# Mutating a minibinder against adenylate cyclase

The target is adenylate cyclase.

Target sequence: MPIEIERKFLLANEGWRDAVVRSTRLRDGILAFYDGRKVRIRLYDDKATLTIKGPRKGLARHEFEYEIPLPDGLVLLEQHCKGEVVEKTRHHIPALGHEWVVDEYHGLLDGVILAEVELPSEDARLDLPAWVGKEVTGVDKYRKITMVKARRRKLRDAARRAGKHAAKQPDRAR

Starting binder: RKKKPLKKLKKFLQMIMEMLKEAAKKADDEDDDDDDDKEDEEFINDFNAENLAAIKRVLIRQFKKMLQ

The two are predicted to dock like this:
């Protein structure tokens, strides 16, 4: 049974950009979330995958992934995610004996950049590259769903203020 | 050659079907801590059930193709 063990970090500087060996554009949508379980649709350039993630236990969670045809993935992403699509570029960086990724988010989460590393065990030794900053593993603020909710709240509040401002200035026709 | 891809598909489909059964049960229960949650939870339960059914249809189609 596949188990994902990962740690998440902020970036201390831009030094990671020179170490990138491969980048992938990803579009993610959540299809189901229930009792700590999650089903994600992810689109790559030429394929799509469905992922079932189990409840998180410490740093670990069960993860089971299955590839589906891209046309089916497009239907799921476009018609079943209620427009809640998160787009990112995943940069792959081998460093200090581990496979790092730096996820550069676009669209709704524009400006968010986070580093992650997958580990063989929870107590694996991890030497940090110089470009790695503060660890935020398990910090709620940096969970994808929390960041999405916060960004939606900002957009909703900005639209409400824009509507209130427009109502106070009804004679802007010029 | 068909055995390993079929076995993986069957396991994934089984997991989706189990989640679909659990989603139907949760439609009858409250399990969220947020005060705004009654409308959101009912919407989320319907969202989950609809989407898991759509996933099931995709996977069954894939299963039928592998039997050709």

Every structure and outcome here is a computed prediction, and none rests on a binding measurement.

## M19F + E41L

Problem: Binder Met19, in the first helix, rests on target Val39, while Glu41, in the second, makes no lasting target contact. What happens with phenylalanine and leucine in their places?

Solution: The mutant is predicted to bind better and becomes the working design. Phe19 keeps Val39 and adds target Ala32, Phe33, Tyr34, Arg37 and Lys38, while Leu41 stays out of the interface. The broad ring plausibly covers this patch more fully than methionine, though the paired mutations share the credit.

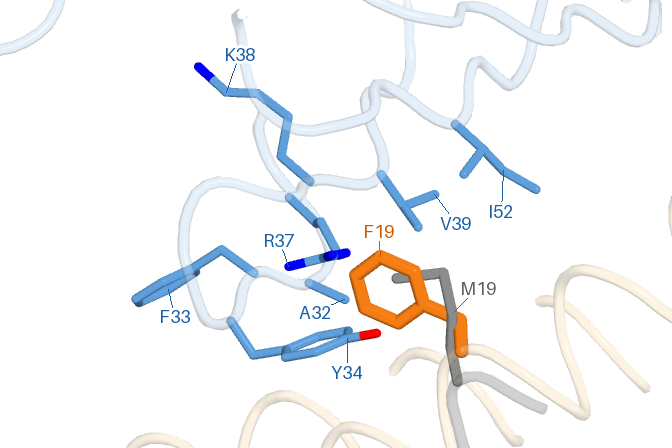
M19F near target Ala32, Phe33, Tyr34, Arg37, Lys38, Val39 and Ile52, with the old side chain gray, the new one orange and target residues blue. The close-ups each come from a single predicted structure, whose polar contacts are dashed; the discussion ignores those that don't recur across predictions.

## L20A

Problem: Binder Leu20, in the first helix, has no steady partner on the target. Does trimming it to alanine matter?

Solution: By the score, this mutant is superior, so L20A joins M19F + E41L in the working design. Ala20 makes no steady contact either, leaving the gain unexplained by the interface.

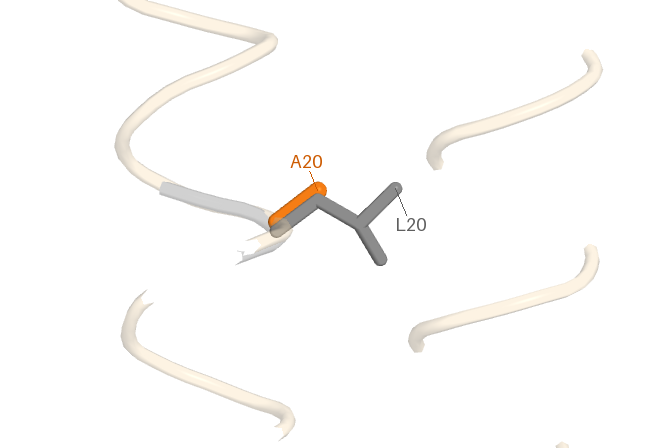
L20A, with no target residue near enough to draw.

## P5E + N48D

Problem: Binder Pro5 has no regular target contact. Asn48, in the second helix, sits against target Ala32 and hydrogen-bonds to the Phe33 backbone. How do two acidic replacements fare?

Solution: A far weaker binder is expected, and the working design stays. Glu5 only grazes target Tyr66, and Asp48 loses both of asparagine's contacts. The missing hydrogen bond is a suspect, but this pair cannot establish that.

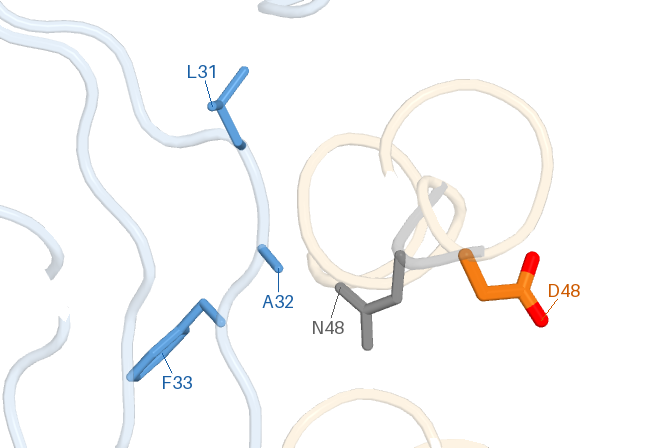
N48D beside target Leu31, Ala32 and Phe33.

## N48D + V58I

Problem: Binder Asn48 meets target Ala32 and Phe33, and Val58, further along the same helix, touches target Ile68 and Asp72. What if aspartate at 48 comes with isoleucine at 58?

Solution: Predicted binding is much worse, so neither mutation is kept. Ile58 retains valine's contacts and adds target Leu76, whereas Asp48 merely brushes target Leu31. Suspicion again falls on the lost contacts at 48.

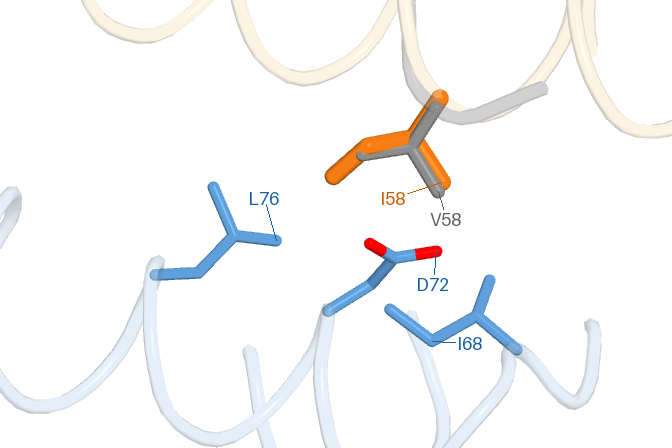
V58I with target Ile68, Asp72 and Leu76.

## I44N

Problem: Binder Ile44, in the second helix, leans on target Phe33. What does polar asparagine do here?

Solution: The mutant is about level by the score, and the working design keeps Ile44. Asn44 lets go of the target, but binder Phe43 picks up target Ile30, Phe33 and Ile145, which may compensate.

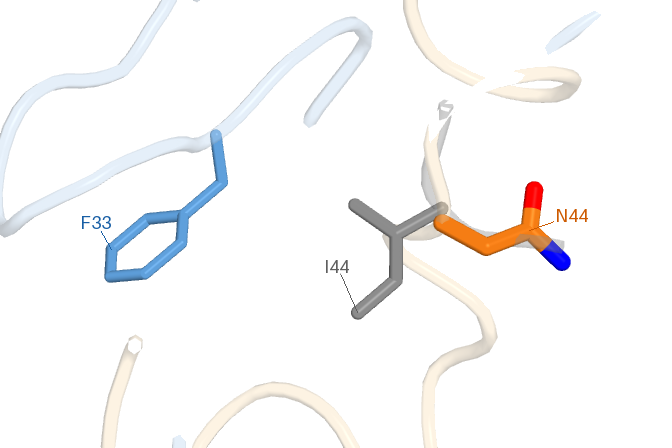
I44N next to target Phe33.

## L9S + V58A

Problem: Binder Leu9, in the first helix, lies against target Tyr66, and Val58 against target Ile68 and Asp72. What follows from shrinking both?

Solution: This mutant is far inferior by the score and is dropped. It cannot be placed on the target with confidence, so its contacts are unknown. Removing nonpolar surface from both helices may be the cause, with neither mutation singled out.

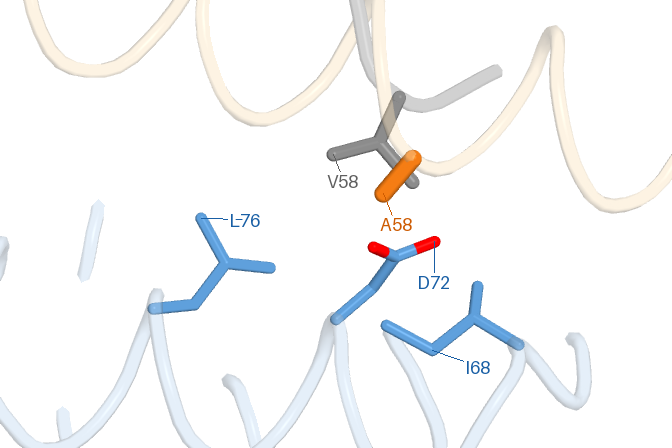
V58A with target Ile68, Asp72 and Leu76.

## K8W + N51T

Problem: Binder Lys8 touches target Tyr66. Asn51, in the second helix, nestles against target Leu31 and His80, hydrogen-bonding to both backbones and the histidine side chain. How do tryptophan and threonine compare?

Solution: The pair is predicted to bind much worse and is set aside. The binder shifts, and Trp8 meets target Phe64 instead. Thr51 keeps a hydrogen bond and packing with His80 but loses both backbone bonds. Its shorter side chain probably cannot bridge as an amide does, though Trp8 may also contribute.

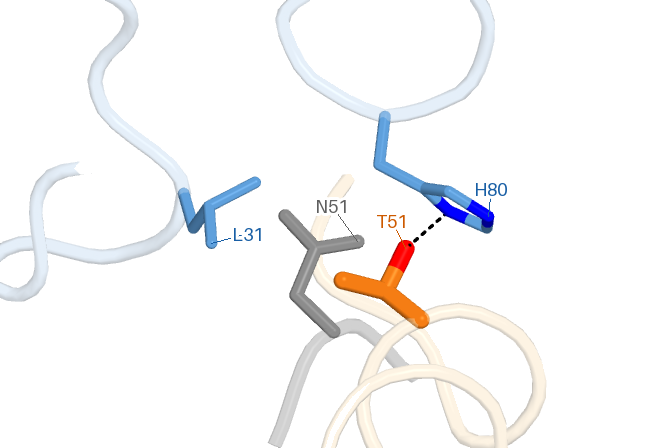
N51T with target Leu31 and His80.

## E22V + L52Y

Problem: Binder Glu22, in the first helix, contacts target Tyr34, and Leu52, in the second, contacts target Ala32. What do valine and tyrosine bring?

Solution: The expectation is a weaker binder, so both original residues remain. Val22 touches target Arg37 instead, and Tyr52 reaches Val39 as well as Ala32. Binder Phe19 loses target Ala32, Tyr34 and Lys38, suggesting that the new ring may compete for its space.

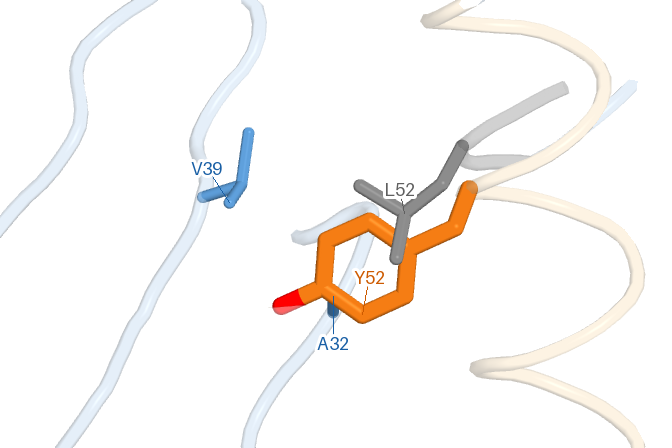
L52Y with target Ala32 and Val39.

## K26N + V58Y

Problem: Binder Lys26, in the first helix, lies along target Tyr34 and Asp35, while Val58 meets target Ile68 and Asp72. What comes of shortening one and enlarging the other?

Solution: By the score the result is far inferior, and it is discarded. Asn26 keeps only Tyr34. Tyr58 hydrogen-bonds to Asp72 and touches target Leu76, but leaves Ile68, and the binder moves. The ring may be too bulky, although its effect cannot be separated from that of K26N.

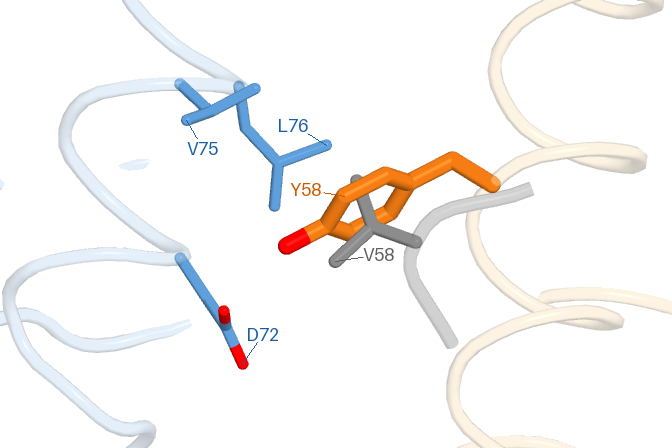
V58Y with target Asp72, Val75 and Leu76, the old binder overlaid on the new pose.

## N48Q + I55L

Problem: Binder Asn48 engages target Ala32 and the Phe33 backbone, and nearby Ile55 sits on target Leu31 and Leu50. How do their close chemical relatives perform?

Solution: Much worse binding is predicted, and the working design is unchanged. Both new residues keep their predecessors' contacts, yet the binder shifts and its Phe47 loses target Leu31 and Phe33. Side-chain length or branching may set how the helix sits, but the contacts do not reveal which mutation matters.

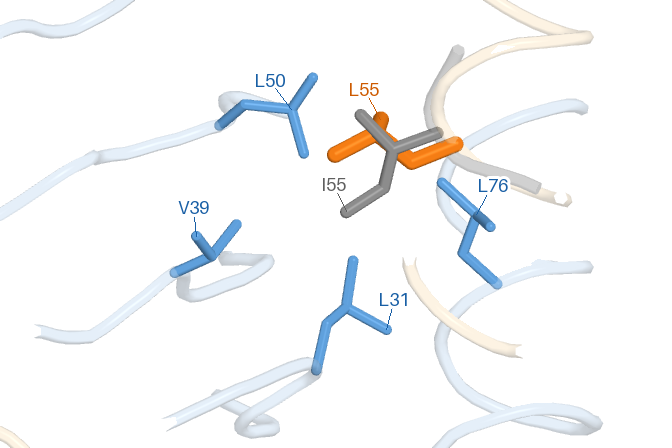
I55L among target Leu31, Val39, Leu50 and Leu76.

## R61Y

Problem: Binder Arg61, late in the second helix, forms a salt bridge with target Asp72. What is the effect of tyrosine?

Solution: The mutant is expected to be a much weaker binder, so Arg61 stays. No reliable binding arrangement emerges. Neutral tyrosine cannot pair charges with aspartate, which suggests that the salt bridge helps locate the helix.

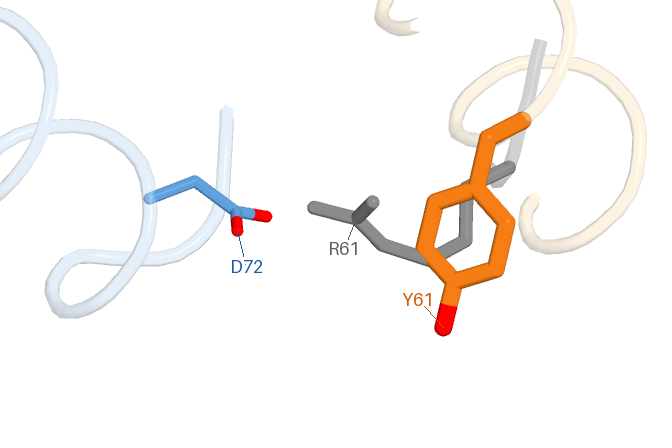
R61Y near target Asp72, with the mutant superimposed on the earlier design's pose.

## N48D

Problem: Binder Asn48 touches target Ala32 and bonds to the Phe33 backbone. What does aspartate do on its own?

Solution: It is far inferior by the score and is not adopted. The binder shifts, and Asp48 trades those contacts for a salt bridge with target Lys82. Unlike asparagine, charged aspartate cannot donate a side-chain hydrogen bond, a likely reason it leaves the backbone. This mutation alone could account for both earlier setbacks that included it.

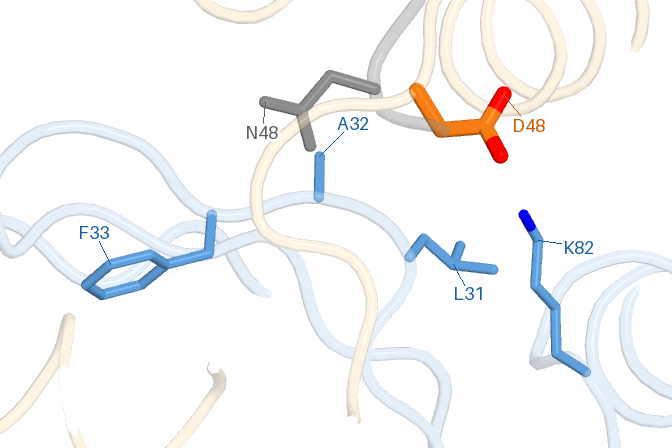
N48D with target Leu31, Ala32, Phe33 and Lys82.

## F19M + L52I

Problem: Binder Phe19 spans target Ala32 to Tyr34 and Arg37 to Val39, and Leu52 also touches Ala32. What if methionine returns, alongside isoleucine at 52?

Solution: Predicted binding is far worse, and neither mutation carries forward. Ile52 still meets Ala32, but Met19 misses Ala32 and Phe33. That fits a preference for the ring at 19, without ruling out a cost from Ile52.

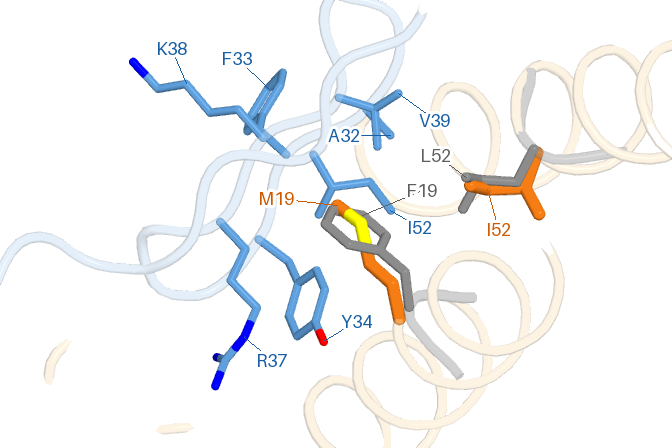
F19M + L52I with target Ala32, Phe33, Tyr34, Arg37, Lys38, Val39 and Ile52.

## V58I

Problem: Binder Val58 touches target Ile68 and Asp72. How does isoleucine fare alone?

Solution: Binding is predicted to be about the same, and the working design retains valine. Ile58 adds target Leu76, so there seems to be room for another carbon, with no clear reward. This supports N48D as the source of the loss in N48D + V58I.

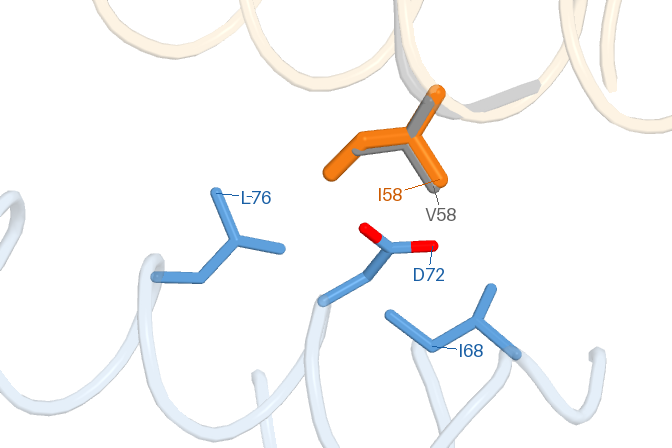
V58I beside target Ile68, Asp72 and Leu76.

## A23V

Problem: Binder Ala23, in the first helix, rests against target Tyr34. What does a larger side chain do?

Solution: The mutant is inferior by the score, so alanine stays. Val23 still touches Tyr34, but binder Phe19 loses target Lys38 and binder Lys26 loses target Asp35. Valine may crowd the site, and it generally suits helices less well than alanine.

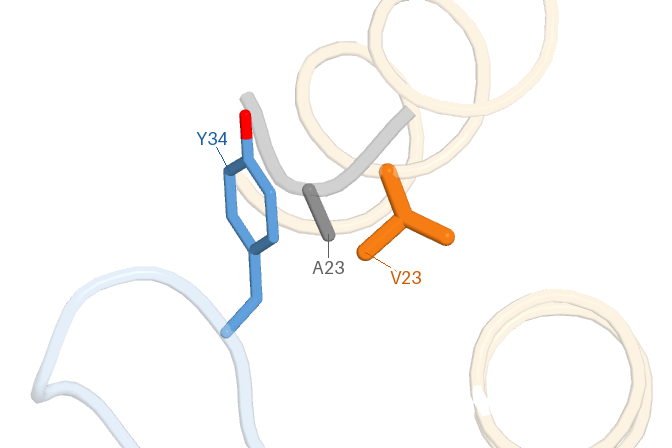
A23V against target Tyr34.

## The final design

The best design is the starting binder with M19F + L20A + E41L. It is predicted to bind far better than the start, with a confidently modelled interface.

Final sequence: RKKKPLKKLKKFLQMIMEFAKEAAKKADDEDDDDDDDKEDLEFINDFNAENLAAIKRVLIRQFKKMLQ

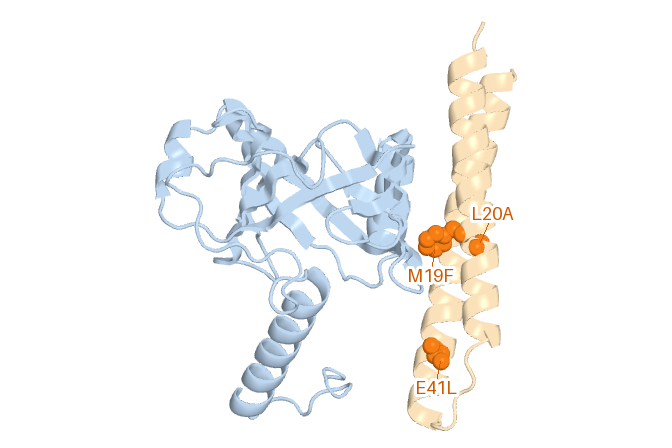
The whole final complex, with the target pale blue, the binder pale orange and the side chains that differ from the start as orange spheres.

## What this target wants from a binder

On the binder's first helix, the predictions favor phenylalanine at 19, covering the target strands around Ala32 and Val39, and a small alanine at 23 against target Tyr34. Alanine is also preferred to leucine at 20, for reasons the contacts leave open. Binder Phe12, Met15 and Ile16 supply nonpolar packing around target Ile52, but were never varied.

On the second helix, the predictions favor asparagine at 48 for the target's Phe33 backbone and arginine at 61 for target Asp72. Valine or isoleucine suits 58, and 44 tolerates asparagine. Keeping Asn51 as a bridge between target Leu31 and His80, with nonpolar Leu52 and Ile55 nearby, also looks prudent, though that evidence comes only from paired mutations.

The clearest things to avoid are aspartate at 48, tyrosine at 61 and valine at 23. Shrinking 9 and 58 together, or putting tyrosine at 52 or 58, is also suspect. In these models, a new contact is no guarantee of progress, especially when established ones are lost.